# Mutating a nanobody against a helical DUF4164 surface

The helical site on this DUF4164 domain-containing protein from Alphaproteobacteria posed a problem of mixed chemistry: its leucines and valines lay among acidic and basic side chains, which are costly to bury without polar partners. Every verdict on binding came from a predicted interface, so structures and outcomes alike were computed rather than measured.

Target sequence: MSLSPHDFNLRNHCRSLRTEMAGVRSDLSRLETERSDLRQEWERITSERHDGATGDRLEAIKAEQGRLRGRINVSETLIRQANERLKALTNDWDISGCNRA

Starting nanobody: QVQLQESGGGLVQAGGSLRLSCAASGSTSSIGTTGWYRQAPGKQRELVAVIFDKYTYYADSVKGRFTISRDNAKNTVYLQMDSLRPEDTAVYYCNAFDPTYLGEDYWGQGTQVTVSS

Predicted structure:
Amino acid sequence: MSLSPHDFNLRNHCRSLRTEMAGVRSDLSRLETERSDLRQEWERITSERHDGATGDRLEAIKAEQGRLRGRINVSETLIRQANERLKALTNDWDISGCNRA
Amino acid sequence: QVQLQESGGGLVQAGGSLRLSCAASGSTSSIGTTGWYRQAPGKQRELVAVIFDKYTYYADSVKGRFTISRDNAKNTVYLQMDSLRPEDTAVYYCNAFDPTYLGEDYWGQGTQVTVSS
């Protein structure tokens, strides 16, 4: 006995959602690792500055801090976007009734 | 381990368009965020746009005029630059970040974009 058009479409929709949600979770894991690595480098170079770097080294550190701050801000923005996407997919999953499909 | 090569720069009149390409080669399967920076003479290098999968970020100065996109089959990221202004004149650099091996950064050599009035 074949599925009704409604049941067939729901199964396909839920399968698509499951695949996309898994992809977004993988994206979040990679982005969060990126942010963690950037924050560690920020801490390392900030500690070197606090420990009394001077002259050309101090100027190089300031430039690198500026770059890292900007990069961290971008990573936080991308993570926010991915979390919003996951929330939207989860809402669609719930409204569609995929737990019961 | 990853090499990035930019292309598509050149001279264009204000209001014109250019498309930059950044082709990646080598061990590219784990590369995450990819993007474009630019550096005008006497200025600090600044972020222009970033792409990760379906997620994008644009600097305020280029929103609505520039579009970043990715062709996974070609391992290539594009920057479509429309409505170009003289202040967009800079060397444009492609950047890629690989978060899976202690966060490696890769940079291209840069391509010159010159926008004349």

Numbering ran sequentially along each chain, not by an antibody scheme. Each variant was built from and compared with the working design, the best so far.

## 1. K54R/F97R

Engineered into the starting nanobody, K54R/F97R greatly tightened predicted binding. In CDR2, Arg54 formed a salt bridge to target Glu20, which lysine had only grazed. In CDR3, Phe97 had rested against target Glu34 and Arg71; Arg97 kept Glu34, added Leu38 and paired with Glu41. The salt bridges plausibly outweighed repulsion from nearby target Arg85 and Arg71, and both mutations were carried forward.

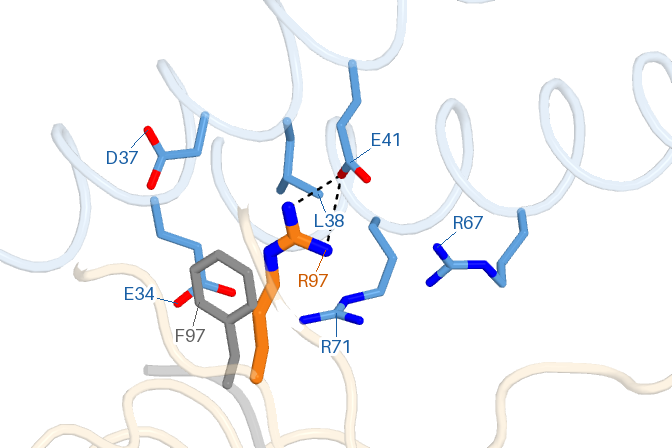
F97R near target Glu34, Leu38, Glu41 and Arg71, with the old side chain gray, the new one orange and target residues blue. These views use one predicted model apiece and draw its polar contacts as dashes; the description keeps to bonds found in a majority of the models.

## 2. T33Y/P99N

The prediction for T33Y/P99N was a large setback. In CDR1, Thr33 had hydrogen-bonded to target Glu34 and Arg71; tyrosine reached Leu78 but lost the Arg71 bond and a backbone bond to Glu34. In CDR3, Asn99 gave up proline's packing against target Glu34. The binder shifted, possibly to accommodate the ring, and the pair was discarded.

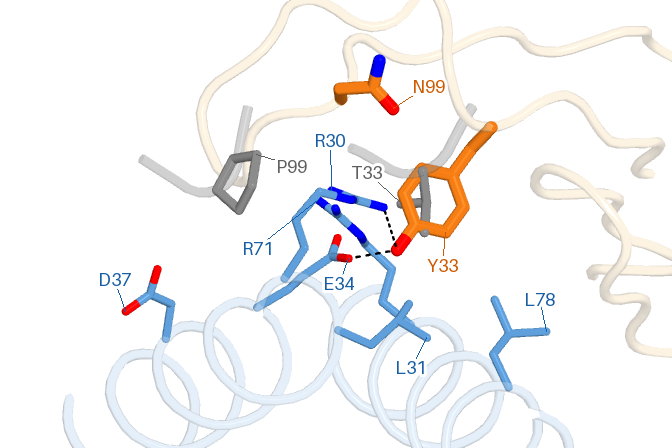
T33Y/P99N near target Arg30, Glu34, Arg71 and Leu78.

## 3. V50I/Y57R

According to the structural model, V50I/Y57R sharply decreased binding. Both original CDR2 residues had touched target Val74, with Tyr57 also covering Thr77. Added bulk or charge may have suited this uncharged patch poorly, but no reliable pose emerged to explain the loss. Neither mutation was kept.

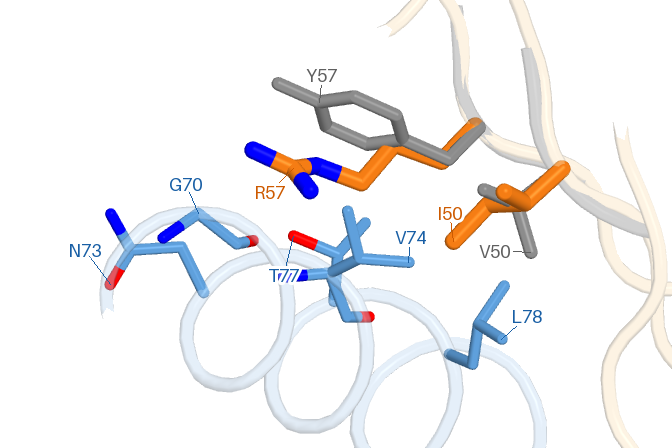
V50I/Y57R laid onto the earlier design's pose, near target Val74, Thr77 and Leu78.

## 4. Y55F/R97L

For this binder, Y55F/R97L was predicted to be roughly binding-neutral. In CDR2, Phe55 retained tyrosine's contacts and added target Val24 and Arg85. Leu97 surrendered the salt bridge to target Glu41 but replaced a like-charge approach to Arg71 with packing. Gains and losses may have cancelled, and the working design stood.

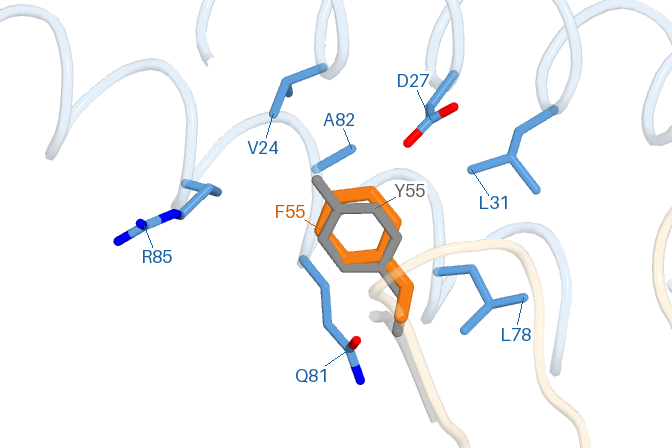
Y55F among target Val24, Asp27, Gln81, Ala82 and Arg85.

## 5. Y57Q/R97L

Introduced into the working design, Y57Q/R97L greatly loosened predicted binding and was dropped. The variant could not be placed with confidence. Because R97L had been tolerated alongside Y55F, suspicion fell on glutamine replacing the ring that covered target Val74 and Thr77.

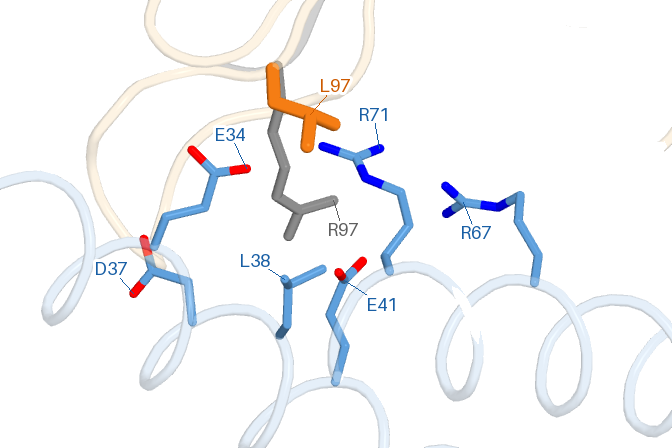
R97L superimposed on the earlier design's pose, near target Leu38, Glu41 and Arg71.

## 6. D53G/P99T

In summary, D53G/P99T was a predicted improvement. Glycine removed a CDR2 carboxylate that had sat close to target Asp27, while Thr99 lay against target Glu34 as proline had. Relief of repulsion was the likelier explanation, although it was not tested separately. Both mutations joined the working design.

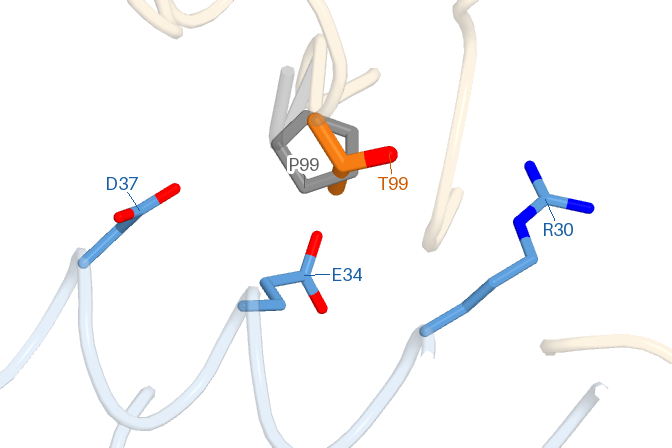
P99T beside target Arg30, Glu34 and Asp37.

## 7. F52L/Y55W

The model indicated that F52L/Y55W increased binding. In CDR2, Leu52 preserved phenylalanine's contacts with target Asp27, Arg30 and Leu31. Trp55 extended tyrosine's footprint to target Val24 and Arg85 and hydrogen-bonded to Asp27. Indole, a broad nonpolar ring with a hydrogen-bond donor, seemed suited to this mixed patch. Both mutations were retained.

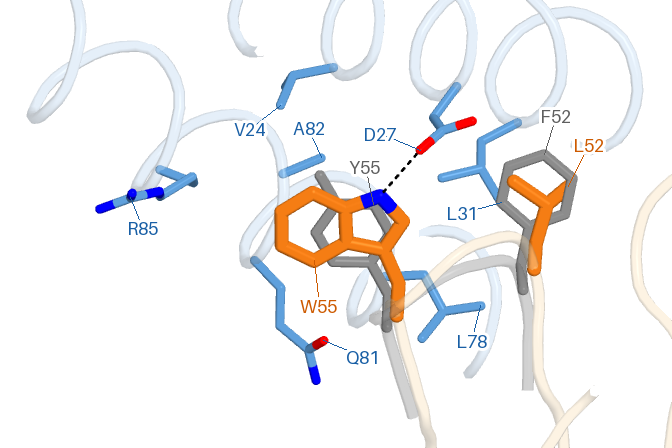
F52L/Y55W with target Val24, Asp27, Leu31, Leu78 and Arg85.

## 8. T34M/G103I

T34M/G103I hindered this binder's predicted binding and was set aside. Binder position 34, in CDR1, made no lasting contact in either form. In CDR3, Ile103 traded glycine's backbone hydrogen bond to target Asp37 for packing against Asp37 and Glu41, and binder Arg97 lost its salt bridge to Asp37. Hydrocarbon probably compensated poorly for those polar interactions.

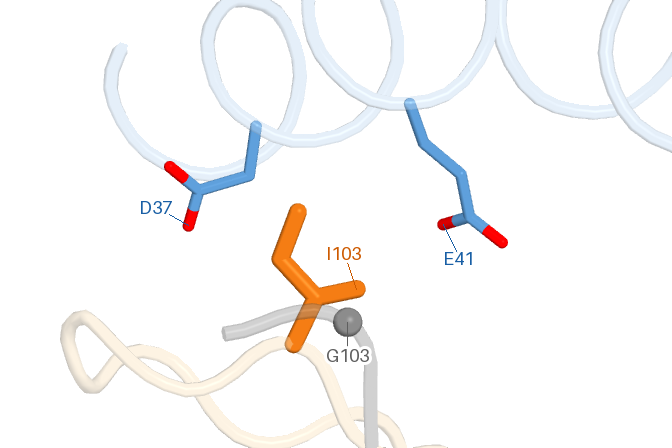
G103I beside target Asp37 and Glu41.

## 9. G53Y/G103L

Built into the working design, G53Y/G103L severely weakened modelled binding. Tyr53 engaged target Asp27 and Arg30 where glycine had made little contact, while Leu103 exchanged the backbone bond to target Asp37 for contacts with Glu41 and Leu68. The pose moved and CDR1 lost backbone bonds to target Arg30 and Glu34, suggesting that the added bulk displaced existing interactions. Neither mutation was adopted.

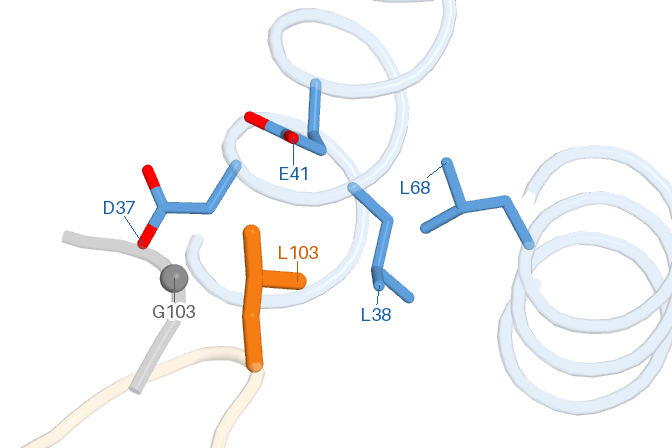
G103L near target Asp37, Leu38, Glu41 and Leu68.

## 10. W55I/L102G

The computed verdict on W55I/L102G was a setback. Ile55 lacked tryptophan's hydrogen bond to target Asp27 and its reach to Val24, Gln81 and Arg85. In CDR3, Gly102 lost a glancing contact with target Asp37. Reduced packing or a more flexible loop could have been responsible, and the working design was unchanged.

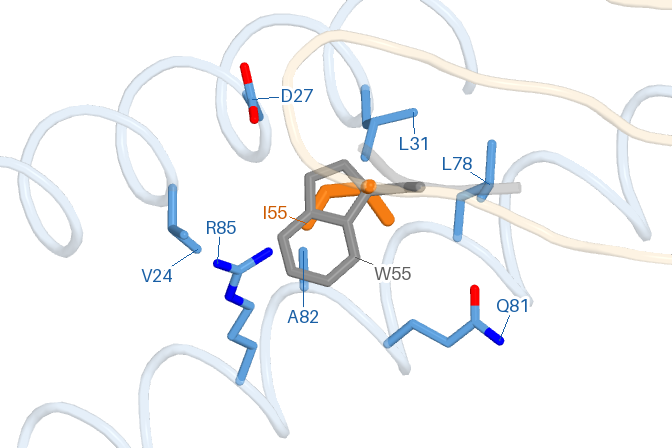
W55I among target Val24, Asp27, Leu78 and Ala82.

## 11. W55I/Y57N/R97L

According to the model, W55I/Y57N/R97L increased binding. Ile55 again lacked the indole hydrogen bond, but now contacted target Val24, Leu31 and Gln81 as well as Asp27, Leu78 and Ala82. Asn57 left target Val74, kept Thr77 and hydrogen-bonded to Gln81. Leu97 forfeited salt bridges to target Asp37 and Glu41 but lay against Glu34 and Arg71 without charge repulsion. All three mutations were carried forward. W55I and R97L had each appeared in a setback, so their value apparently depended on the accompanying changes.

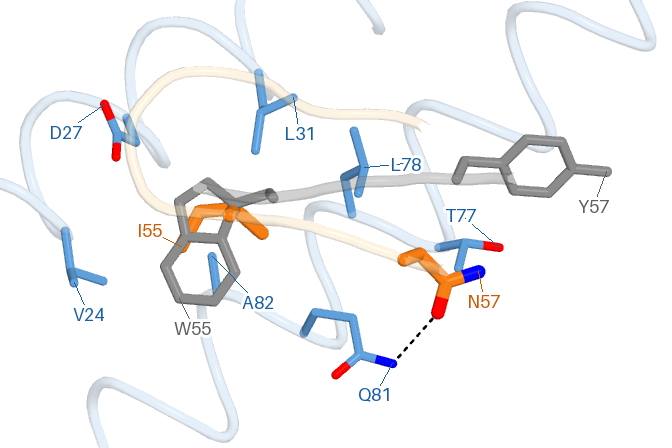
W55I/Y57N with target Val24, Leu31, Thr77, Leu78 and Gln81.

## 12. T56I/N95F/L97A

For this nanobody, T56I/N95F/L97A was predicted to hinder binding. CDR2 position 56 remained marginal to the interface. In CDR3, Phe95 lost asparagine's hydrogen bond to target Arg71, and Ala97 scarcely reached target Glu34 and Arg71, against which leucine had packed. Binder Thr33 also lost its backbone bonds to that pair. Erosion of this cluster was the probable cause, and the variant was rejected.

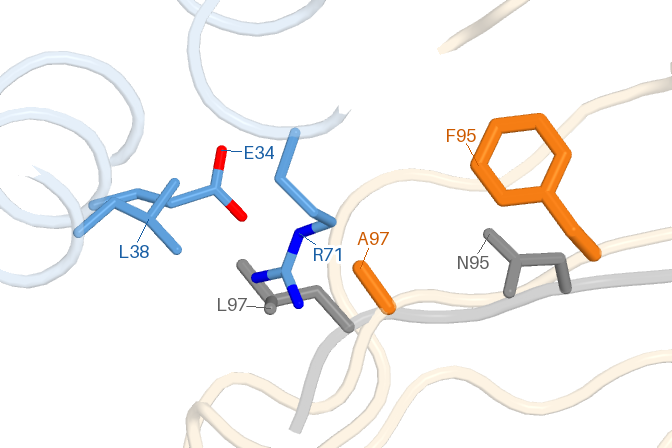
N95F/L97A near target Glu34, Leu38 and Arg71.

## 13. T33Y/I55D/T56F

Added to the working design, T33Y/I55D/T56F greatly loosened predicted binding and was abandoned. Without a dependable pose, the reasons were conjectural: Asp55 would put a carboxylate among nonpolar target residues and beside Asp27, while Tyr33 might disrupt threonine's hydrogen bonds.

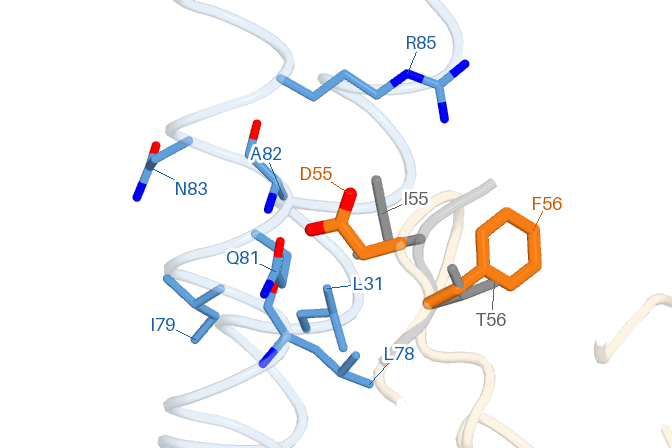
I55D/T56F laid onto the earlier design's pose, near target Leu31, Leu78, Gln81 and Ala82.

## 14. G32F/L102I/D105E

G32F/L102I/D105E amounted to a large predicted setback. In CDR1, Phe32 added packing against target Arg30, Leu31 and Glu34, but its neighbor Thr33 lost its hydrogen bonds. Ile102 kept leucine's packing without the backbone bond to target Arg67. In CDR3, Glu105 lost aspartate's salt bridges to target Arg67 and Arg71, suggesting that charge needed suitable geometry. None of the mutations was kept.

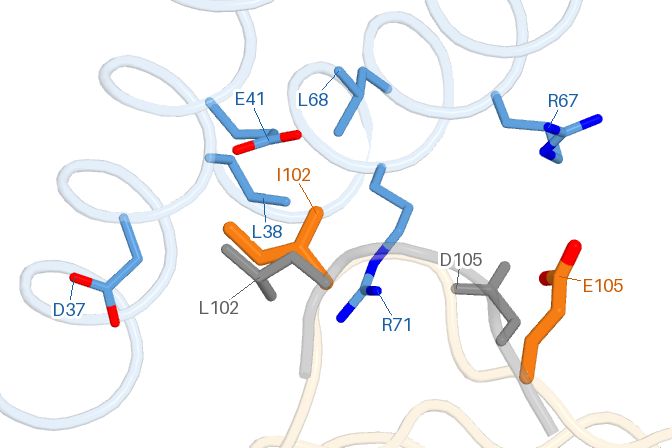
L102I/D105E with target Asp37, Leu38, Glu41, Arg67 and Arg71.

## 15. T33M/L52I

In the structural model, T33M/L52I strongly decreased binding. Met33 touched target Arg71, Val74, Ser75 and Leu78 but made none of threonine's hydrogen bonds, while Ile52 retained target Leu31 and lost Arg30. New packing apparently could not offset these losses, and the pair was discarded.

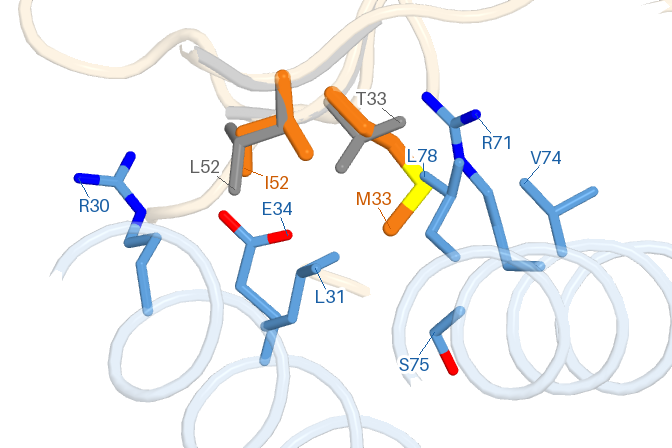
T33M/L52I among target Arg30, Leu31, Glu34, Arg71 and Leu78.

## 16. A96D/D105W

For this binder, A96D/D105W severely hindered computed binding. In CDR3, Asp96 lost alanine's faint contact with target Arg71. Trp105 merely brushed target Arg67, where aspartate had bridged both arginines, and binder Thr33 and Asn95 lost their bonds to Arg71. Disruption of this polar network probably explained the decline, and the working design stood.

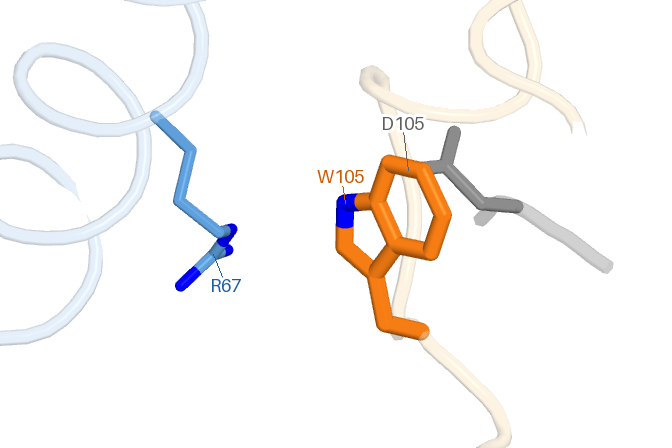
D105W beside target Arg67, with the old binder laid onto the new pose.

## 17. N95Y/T99H

Engineered into the working design, N95Y/T99H loosened predicted binding. His99 stayed against target Glu34 and gained a hydrogen bond to Asp37, but Tyr95 lost asparagine's bond to target Arg71. The exchange appeared unfavorable, echoing the variant containing Phe95, and was not retained.

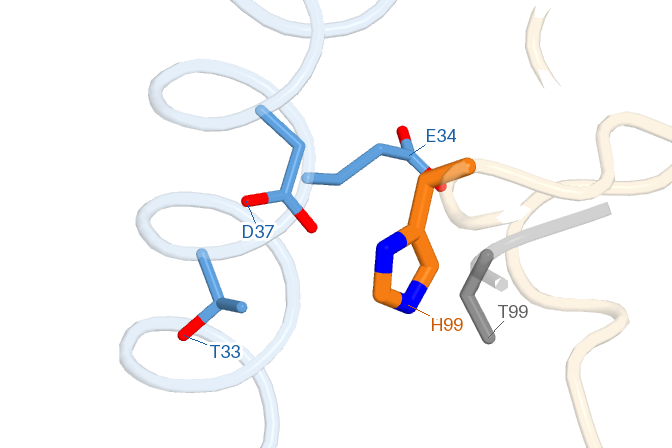
T99H near the target's Thr33, Glu34 and Asp37.

## 18. L52V/D105Q

The prediction for L52V/D105Q was a major setback. Val52 still contacted target Arg30 and Leu31, whereas neutral Gln105 lay against target Arg71 without either of aspartate's salt bridges. The missing charge was a likely cause, although binder Ile55 and Asn57 also lost packing. Both mutations were dropped.

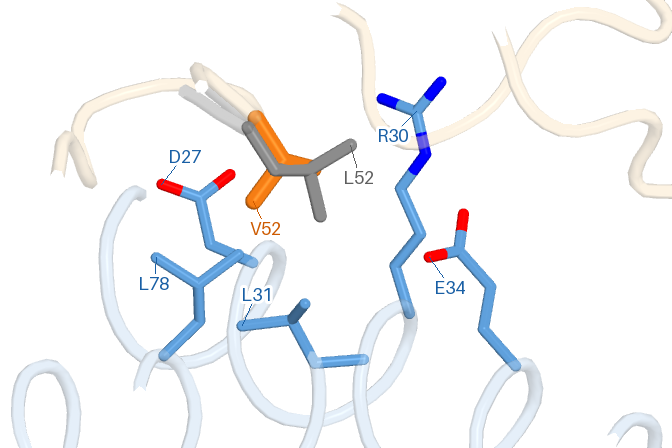
L52V beside target Asp27, Arg30 and Leu31.

## The best design and the target's preferences

Variant 11 was the best overall, with far better predicted binding than the start and a confidently modelled interface. It carried F52L/D53G/K54R/Y55I/Y57N/F97L/P99T.

Final sequence: QVQLQESGGGLVQAGGSLRLSCAASGSTSSIGTTGWYRQAPGKQRELVAVILGRITNYADSVKGRFTISRDNAKNTVYLQMDSLRPEDTAVYYCNALDTTYLGEDYWGQGTQVTVSS

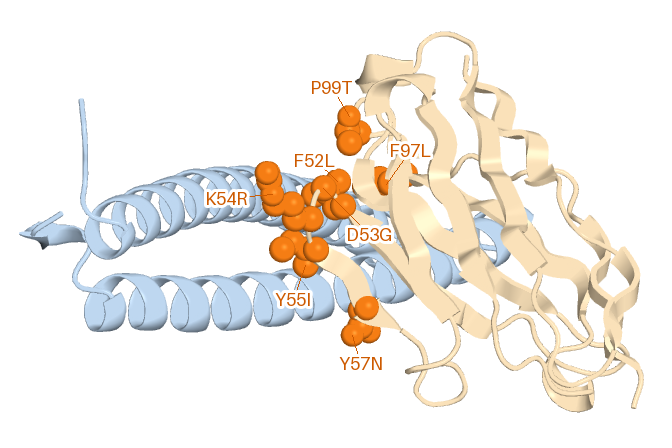
The final complex, with the target pale blue, the binder pale orange and side chains that differ from the start as orange spheres.

Because mutations came in groups, preferences at single positions remained inferences. The predictions favored compact polar binder residues around the target's charges: Thr33 bonded to Glu34 and Arg71, Asn95 to Arg71, and Asp105 to Arg67 and Arg71. Binder Leu97, Thr99 and Leu102 supplied the surrounding packing.

In CDR2, they favored nonpolar Val50, Leu52 and Ile55 over the target's valines and leucines, with tryptophan also accommodated at 55. Arg54 paired with target Glu20, Asn57 bonded to target Gln81, and Gly53 placed no charge beside target Asp27.

The predictions argued against acids at binder positions 53 and 55, bulky residues at 33, 95 and 103, arginine or glutamine at 57, and replacement of Asp105. Extra packing generally failed to help when it cost the hydrogen bonds and salt bridges around target Glu34, Arg67 and Arg71.